Designing an antibody against a ferredoxin

The target is a ferredoxin from a Planctomycetota bacterium: MNAHAGADAVAGWRVIASLAENPPMTISTAWIDEGCIGCGACATVCPQVFVLPMSDAEIAGSARADGLTGTNREQRSALHAHIVAECGDEIEEAAAGCPVDVIRLVA

The starting antibody variable domains are: VH: QVQLVQSGAELKKPGSSVKVSCKASGYTSPYYTINWVKQAPGQGLEWIGRIIPGFGFTHYNQDFKDKATLTVDKSTNTAYMELSSLRSEDTAVYYCARNRGNFLGDWGQGTLVTVSS VL: DIQMTQSPSTLSASVGDRVTITCKASENIEIFLSWYQQKPGKAPKLLIYGASNLETGVPSRFSGSGSGTDFTLTISSLQPDDFATYYCGQNYNGLFTFGQGTKVEVK

Here is the predicted structure of the unmutated complex.
Amino acid sequence: MNAHAGADAVAGWRVIASLAENPPMTISTAWIDEGCIGCGACATVCPQVFVLPMSDAEIAGSARADGLTGTNREQRSALHAHIVAECGDEIEEAAAGCPVDVIRLVA
Amino acid sequence: QVQLVQSGAELKKPGSSVKVSCKASGYTSPYYTINWVKQAPGQGLEWIGRIIPGFGFTHYNQDFKDKATLTVDKSTNTAYMELSSLRSEDTAVYYCARNRGNFLGDWGQGTLVTVSS
Amino acid sequence: DIQMTQSPSTLSASVGDRVTITCKASENIEIFLSWYQQKPGKAPKLLIYGASNLETGVPSRFSGSGSGTDFTLTISSLQPDDFATYYCGQNYNGLFTFGQGTKVEVK
Repeated sequence: MNAHAGADAVAGWRVIASLAENPPMTISTAWIDEGCIGCGACATVCPQVFVLPMSDAEIAGSARADGLTGTNREQRSALHAHIVAECGDEIEEAAAGCPVDVIRLVA
Repeated sequence: QVQLVQSGAELKKPGSSVKVSCKASGYTSPYYTINWVKQAPGQGLEWIGRIIPGFGFTHYNQDFKDKATLTVDKSTNTAYMELSSLRSEDTAVYYCARNRGNFLGDWGQGTLVTVSS
Repeated sequence: DIQMTQSPSTLSASVGDRVTITCKASENIEIFLSWYQQKPGKAPKLLIYGASNLETGVPSRFSGSGSGTDFTLTISSLQPDDFATYYCGQNYNGLFTFGQGTKVEVK
């Protein structure tokens, strides 16, 4: 699990506030629509789920229940429960930070 | 919790420009998107565009591409929206908002821009 | 452009009433619809994301339903704090558009 400590002075508060006031969205699946610009922000935020094997972002096969690679746009395979449990904050942040908003999340 | 604090109200003459700021605090991840939304008096919400502070990438509503310019100052974690060639129809409250997933989860308090002769 | 049409534009109601607001998209947006509450002089506040998921801290009397083009926000028993203007918004394609708003006011 990536340590999401935040930059604020009180790490314990930031973690508690993140969990209490702004918990991660409930997420069952994620995919990538057409239009990725290859910026890499999503993979930087959540490398367990997002990868750029060529130039555009994909969902890692190791994160998907179906084990397939690619954007998951057609398959809409669920993410593994342990991935969501470990990386839910980062997955949400990756979608929120996509400049072209092509990372889609469904609860 | 993320807080977005916007600059204060502006009273401007037609033809001038204005630069509204939006500073994020309480959460300093460099990978978040700041959106700008217009609400004219008594009207609904209109999305202007978005910027990623970490990369400076922008995406505009075509209706605003000749009106608004979005920029960021990474050193102060502050996003800016500049409105050019102001006209009376630019009078509105302008909000910055951060995505939560695919939706607008955190909003600034709004900045009233009034364009009056 | 995906156009969002809300109805009604204004709704008069009393405390305790069930309130229903509808939102119709001009094309299929799947579940990428959100509901926002706005009180006079305040910023909008996210209530419901992904058509039916309550944001943290939102009272359970709020619920959302629908998919595709037809969506509903329901307040099961209106409270004094619920008199406000409600907007639906979509982000199916990365280009946010909003309904015109529904003002819920005291009967």

Residues are numbered sequentially along each chain. The site includes target helices around Ala41 and Ala96, a loop from Cys98 to Asp101, and strands carrying Trp31 and Ile103 to Val106. The heavy chain covers the helices and loop, and both chains reach target Asp101 and Arg104.

Every structure, gain, loss and tie here is a computational estimate, not a measurement. Each candidate is built on, and compared with, the best design so far, called the template.

Candidate 1. Heavy-chain Thr28Val + Phe57Trp + Asp106Ser come with light-chain Phe32Trp. Phe57 rests against target Ile37, Cys39 and Pro99, and Phe32 against target Trp31 and Arg104; the others make little contact. The result is a large predicted loss. No reliable binding arrangement emerges, so the contacts cannot identify a cause.

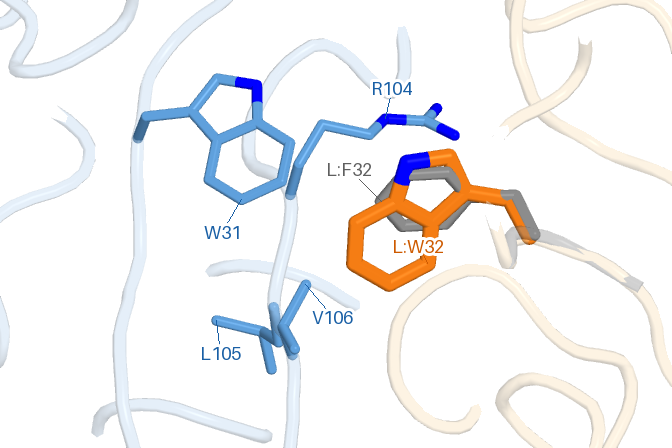
Light-chain Phe32Trp is overlaid on the template's pose near target Trp31 and Arg104, with the old side chain gray, the new one orange and target residues blue. In every panel, a dashed line is a polar contact in that particular model; the description keeps to bonds found in a majority of the models.

Candidate 2. Heavy-chain Thr33Ile replaces a residue that hydrogen-bonds to the backbone of target Ala96 through both its own backbone and its hydroxyl. It ranks far lower. The complex cannot be placed with confidence, perhaps because isoleucine adds bulk and has no hydroxyl to offer.

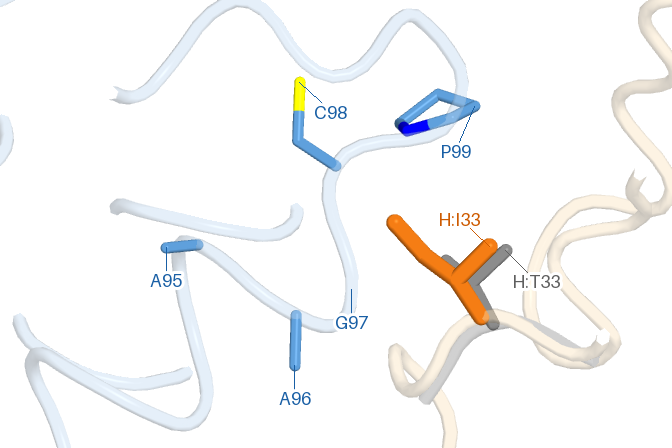
Heavy-chain Thr33Ile is overlaid on the template's pose beside target Ala95 to Pro99.

Candidate 3. Heavy-chain Asn99Lys changes a residue lying against target Ala96. Predicted binding is much stronger, and this becomes the template. Lysine keeps that contact, hydrogen-bonds to the backbone of target Ala95 and forms a salt bridge with target Asp101. Its length and charge probably suit this cluster of oxygen atoms.

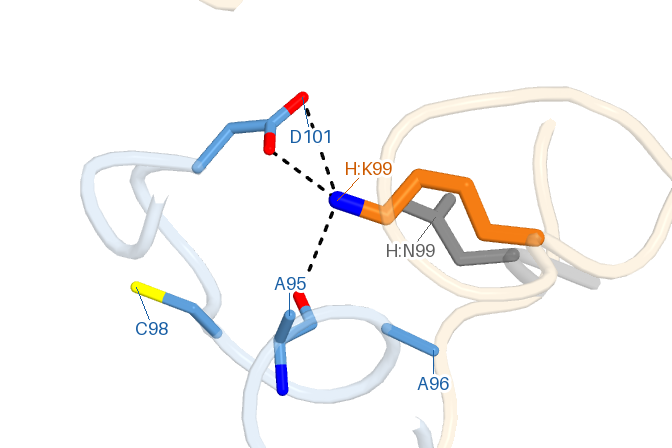
Heavy-chain Asn99Lys is shown with target Ala95, Ala96 and Asp101.

Candidate 4. Light-chain Asn91Trp alters a residue that hydrogen-bonds to target Asp101 and, through its backbone, target Arg104. It scores below the template. Tryptophan still bonds to Asp101 but loses Arg104, and its bulk may disturb the neighboring heavy-chain loop, which also gives up contacts.

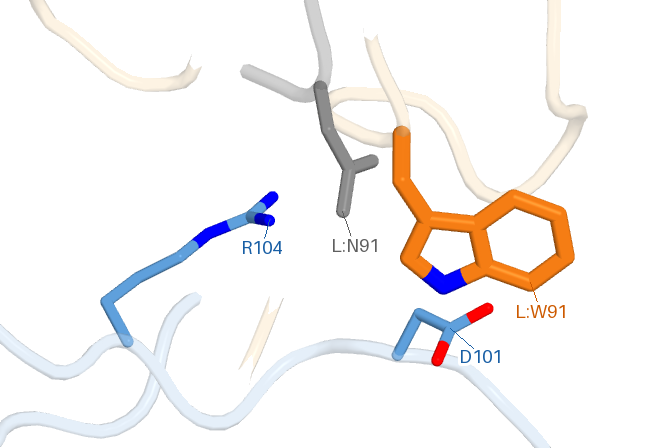
Light-chain Asn91Trp appears beside target Asp101 and Arg104.

Candidate 5. Heavy-chain Gly26Ser joins light-chain Ile31Leu + Phe32Tyr. Gly26 has no lasting contact, Ile31 grazes target Val106, and Phe32 meets target Trp31 and Arg104. Predicted affinity is far lower. The new residues keep the same partners, and although heavy-chain Phe57 loses target Ile37, the size of the drop is unexplained.

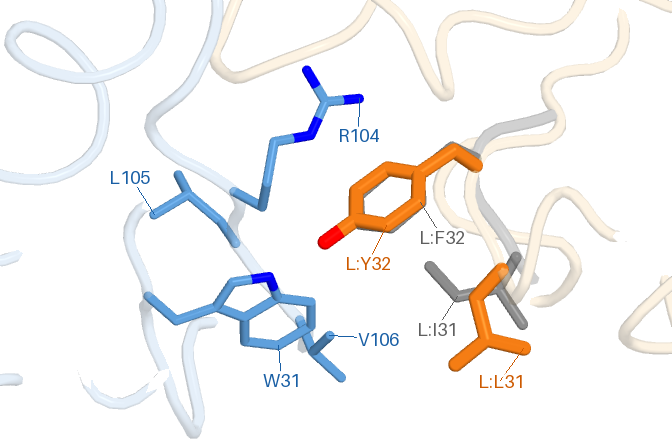
Light-chain Ile31Leu + Phe32Tyr are shown with target Trp31, Arg104 and Val106.

Candidate 6. Heavy-chain Phe57Thr accompanies light-chain Tyr49Glu + Asn91Pro. Phe57 touches target Ile37 and Pro99, Tyr49 touches target Met25, and Asn91 bonds to target Asp101 and Arg104. The combination ranks lower. Glutamate still reaches Met25, but threonine only brushes Pro99 and proline makes neither hydrogen bond. Both lost packing and lost bonding could contribute.

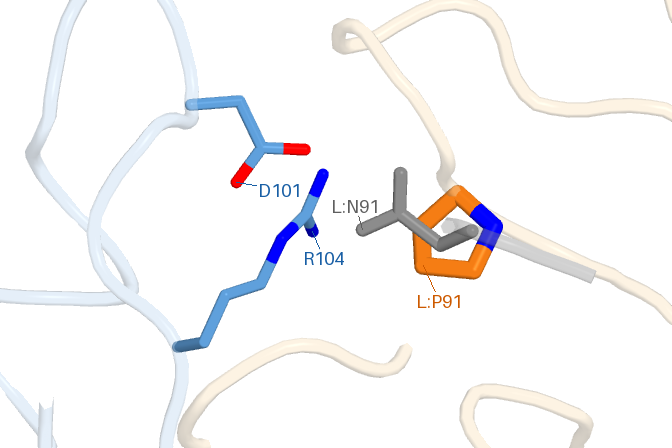
Light-chain Asn91Pro is drawn with target Asp101 and Arg104.

Candidate 7. Heavy-chain Asn102Glu replaces an amide that hydrogen-bonds to the target backbone at Ile103 and Leu105 and lies against target Arg104. A large predicted loss follows, with no dependable model of the complex. Glutamate is longer and cannot donate a side-chain hydrogen bond, so it probably matches this strand poorly.

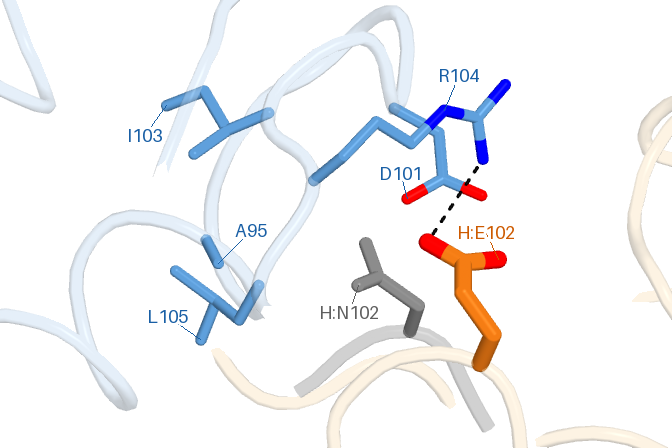
Heavy-chain Asn102Glu appears with target Ile103, Arg104 and Leu105.

Candidate 8. Heavy-chain Asn102His puts a ring in place of the same strand-binding amide. It scores far below the template, and its placement is uncertain. Histidine can both donate and accept hydrogen bonds, which suggests that asparagine's size and geometry also matter.

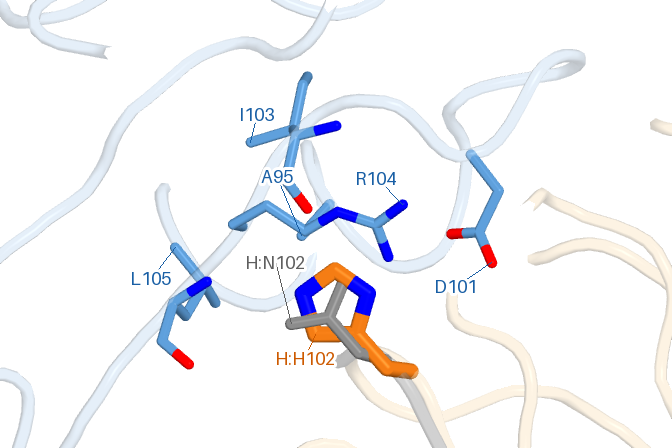
Heavy-chain Asn102His is shown near target Asp101 and Ile103 to Leu105.

Candidate 9. Heavy-chain Tyr27Phe removes the hydroxyl from a residue that bonds to target Glu93 in the starting design but has no stable partner in the template. Predicted affinity is about the same, and the template stays. Phenylalanine finds no partner either, so the hydroxyl seems dispensable.

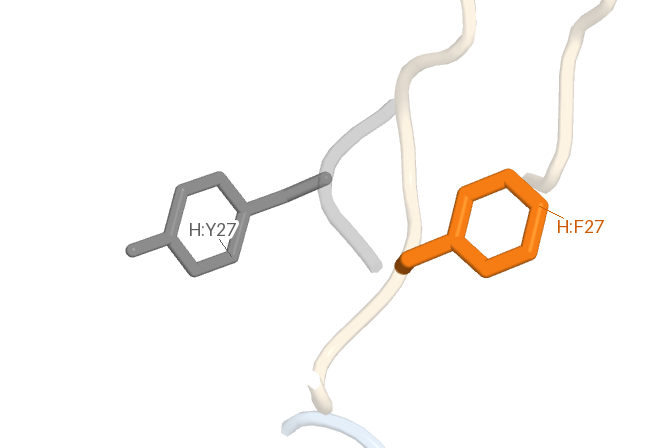
Heavy-chain Tyr27Phe is shown with the template overlaid on the new pose and no target residue close enough to draw.

Candidate 10. Heavy-chain Ser29Thr + Lys99Arg + Gly101Leu come with light-chain Leu95Glu. Ser29 bonds to target Glu93, Lys99 engages target Ala95, Ala96 and Asp101, and Gly101 bonds to target Ala96 backbone to backbone; Leu95 has no regular partner. A predicted gain makes this the template. In a shifted pose, Thr29 meets target Glu90, Arg99 keeps the salt bridge and light-chain Glu95 remains unengaged. Leu101 nestles among target Met25, Leu105 and Ala107, and its backbone bonds to target Glu92. These contacts may help, but no mutation is tested alone.

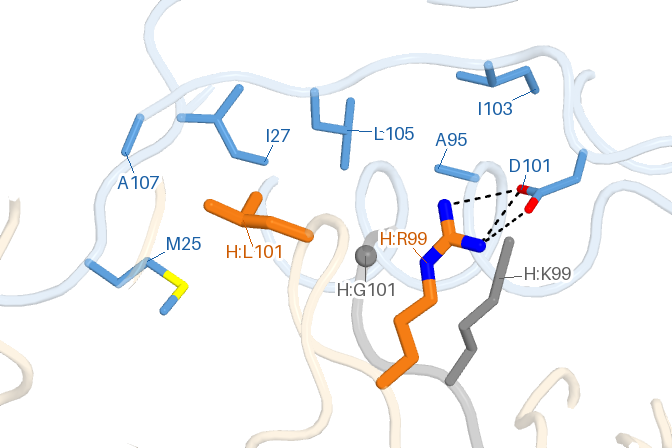
Heavy-chain Lys99Arg + Gly101Leu are drawn with target Met25, Asp101, Leu105 and Ala107.

Candidate 11. Heavy-chain Leu101Ser shrinks that nestled leucine, alongside light-chain Ile31Val + Tyr92Gly. Ile31 touches target Val106, and the Tyr92 backbone bonds to target Arg104. This candidate ranks higher and is carried forward. Serine retains only target Leu105, and both light-chain contacts fade. However, the pose shifts, and heavy-chain Tyr31, Thr33 and Ile52 regain target Ala41, Gly97 and Pro99, respectively. Smaller side chains may let the rest of the interface settle.

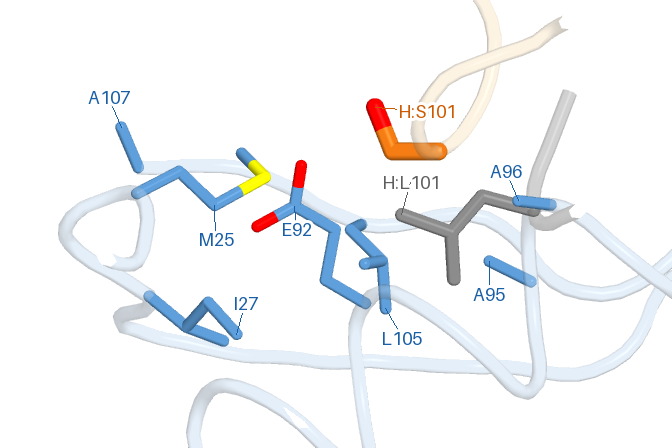
Heavy-chain Leu101Ser appears among target Met25, Glu92, Leu105 and Ala107.

Candidate 12. Heavy-chain Gly26Arg + Phe55Tyr + Arg98Tyr join light-chain Phe32Trp. Gly26 and Arg98 make little contact, Phe55 touches target Cys39 and Ala41, and Phe32 touches target Trp31 and Arg104. Predicted binding is much weaker. Tyr55 adds hydrogen bonds to the target backbone and Trp32 reaches target Leu105, but the pose moves and heavy-chain Asn102 loses its bond to that leucine. The disruption may outweigh the additions.

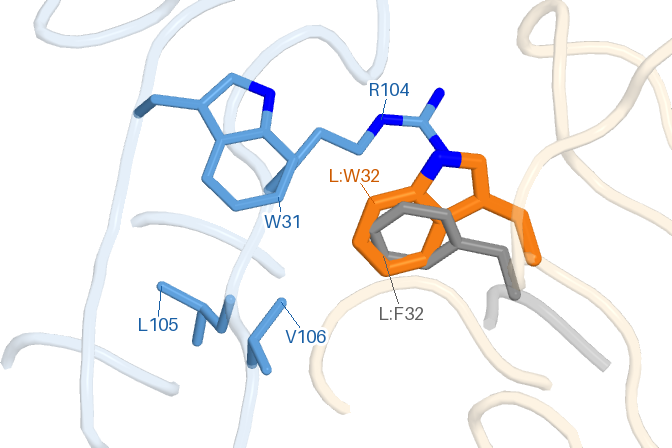
Light-chain Phe32Trp is shown with target Trp31, Arg104 and Leu105.

Candidate 13. Heavy-chain Arg50His + Ile52Ala + Ser101Asp accompany light-chain Asn93Ser. Arg50 bonds to the backbone of target Pro99, Ile52 touches target Gly97 and Pro99, Ser101 meets target Leu105, and Asn93 skims target Arg104. The set ranks far lower. His50 loses the hydrogen bond, Ala52 loses Gly97, and heavy-chain Tyr31 leaves target Ala41 and Thr44. Asp101 of the heavy chain also puts a charge against hydrophobic Leu105, another possible cost.

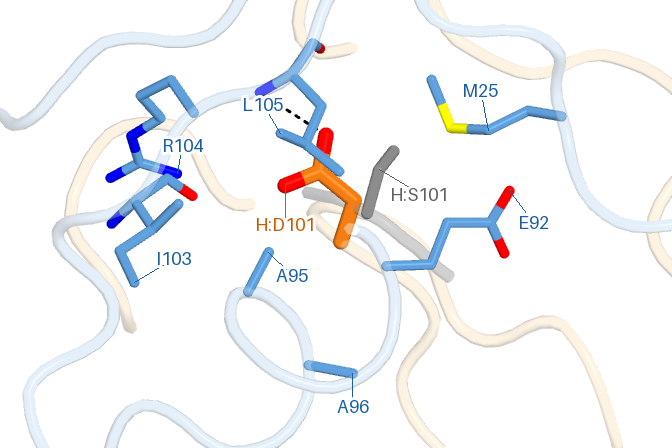
Heavy-chain Ser101Asp is drawn near target Met25, Glu92 and Leu105.

Candidate 14. The mutations are heavy-chain Tyr32Asn + Ile52Leu + Asn102Asp. Tyr32 grazes target Ala96 and Gly97, Ile52 touches target Gly97 and Pro99, and Asn102 bonds to target Asp101, Ile103 and Leu105. Predicted affinity is much lower. The first two positions keep their partners, while Asp102 trades its hydrogen bonds for a salt bridge with target Arg104. That trade is a likely cause, given candidates 7 and 8, though it is not isolated here.

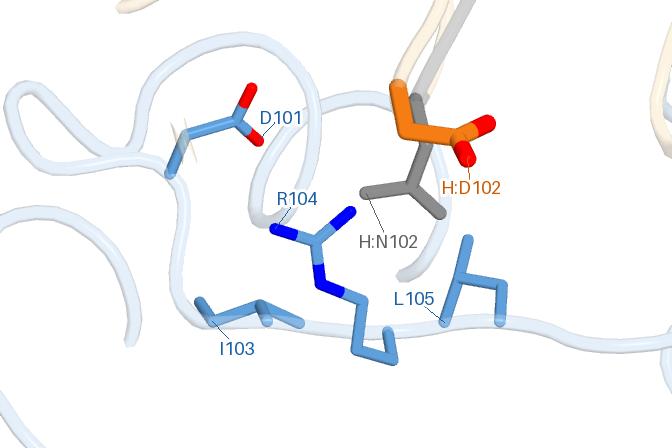
Heavy-chain Asn102Asp appears with target Asp101 and Ile103 to Leu105.

Candidate 15. Heavy-chain Ile52Phe + Ser101Ile come with light-chain Gly92Tyr. Ile52 meets target Gly97 and Pro99, Ser101 meets target Leu105, and Gly92 brushes target Arg104. The candidate roughly ties with the template and is not kept. Ile101 fills the patch around target Met25 and Leu105, and Tyr92 restores a backbone bond to Arg104. Meanwhile, Phe52 loses Pro99 and heavy-chain Tyr31 loses target Ala41 and Thr44, so the changes may cancel.

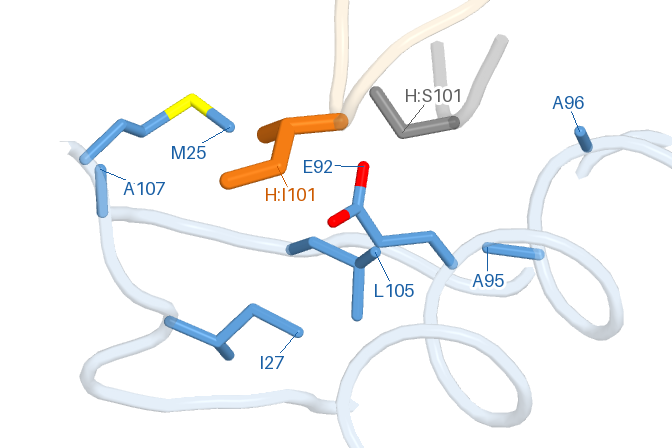
Heavy-chain Ser101Ile is shown among target Met25, Ile27, Glu92, Leu105 and Ala107.

Candidate 16. Heavy-chain Arg100Trp replaces a side chain resting against target Asn22. It scores above the template and is kept. As the pose shifts, tryptophan lies against target Met25 and Glu92, and the backbone of heavy-chain Ser101 bonds to that glutamate. The broad ring probably suits methionine's flexible, nonpolar side chain.

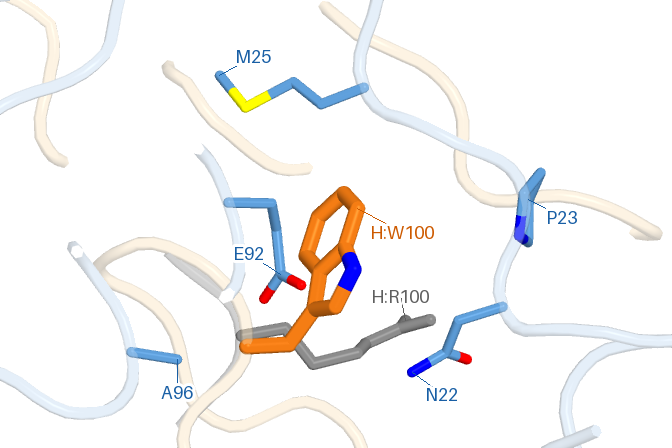
Heavy-chain Arg100Trp is drawn with target Asn22, Met25 and Glu92.

Candidate 16 is the best design overall, with predicted binding far stronger than at the start. It carries heavy-chain Ser29Thr + Asn99Arg + Arg100Trp + Gly101Ser and light-chain Ile31Val + Tyr92Gly + Leu95Glu.

Its sequence is: VH: QVQLVQSGAELKKPGSSVKVSCKASGYTTPYYTINWVKQAPGQGLEWIGRIIPGFGFTHYNQDFKDKATLTVDKSTNTAYMELSSLRSEDTAVYYCARRWSNFLGDWGQGTLVTVSS VL: DIQMTQSPSTLSASVGDRVTITCKASENIEVFLSWYQQKPGKAPKLLIYGASNLETGVPSRFSGSGSGTDFTLTISSLQPDDFATYYCGQNGNGEFTFGQGTKVEVK

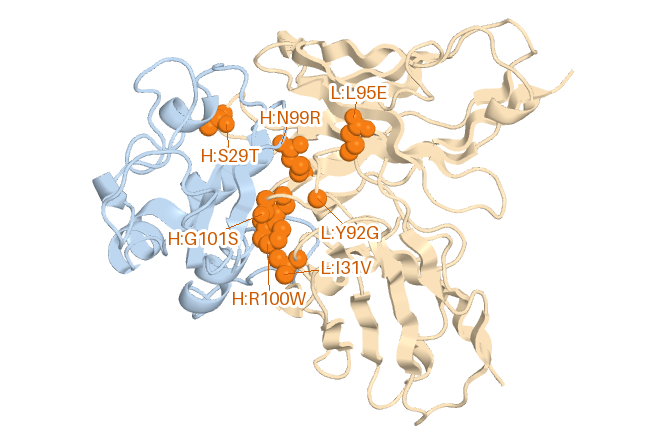
The final complex shows the target in pale blue and the antibody in pale orange, with side chains that differ from the start as orange spheres.

For this target, the predictions favor a third heavy-chain binding loop with a long, positive side chain at 99 facing target Asp101, tryptophan at 100 against target Met25, and asparagine at 102 bonding to the target strand. Serine suffices at heavy-chain 101, where larger hydrophobic residues add local contacts but coincide with losses elsewhere.

Around that loop, they favor keeping the hydrogen bonds of heavy-chain Thr33 and light-chain Asn91. Less directly, combined mutations support keeping heavy-chain Arg50 against the target loop, along with the packing of heavy-chain Tyr31, Ile52, Phe55 and Phe57 near target Ala41 and Pro99. The predictions discourage replacing heavy-chain Asn102 or exchanging small hydrogen-bonding residues for bulk. Enlarging light-chain Phe32 also looks risky, although it is never tested alone.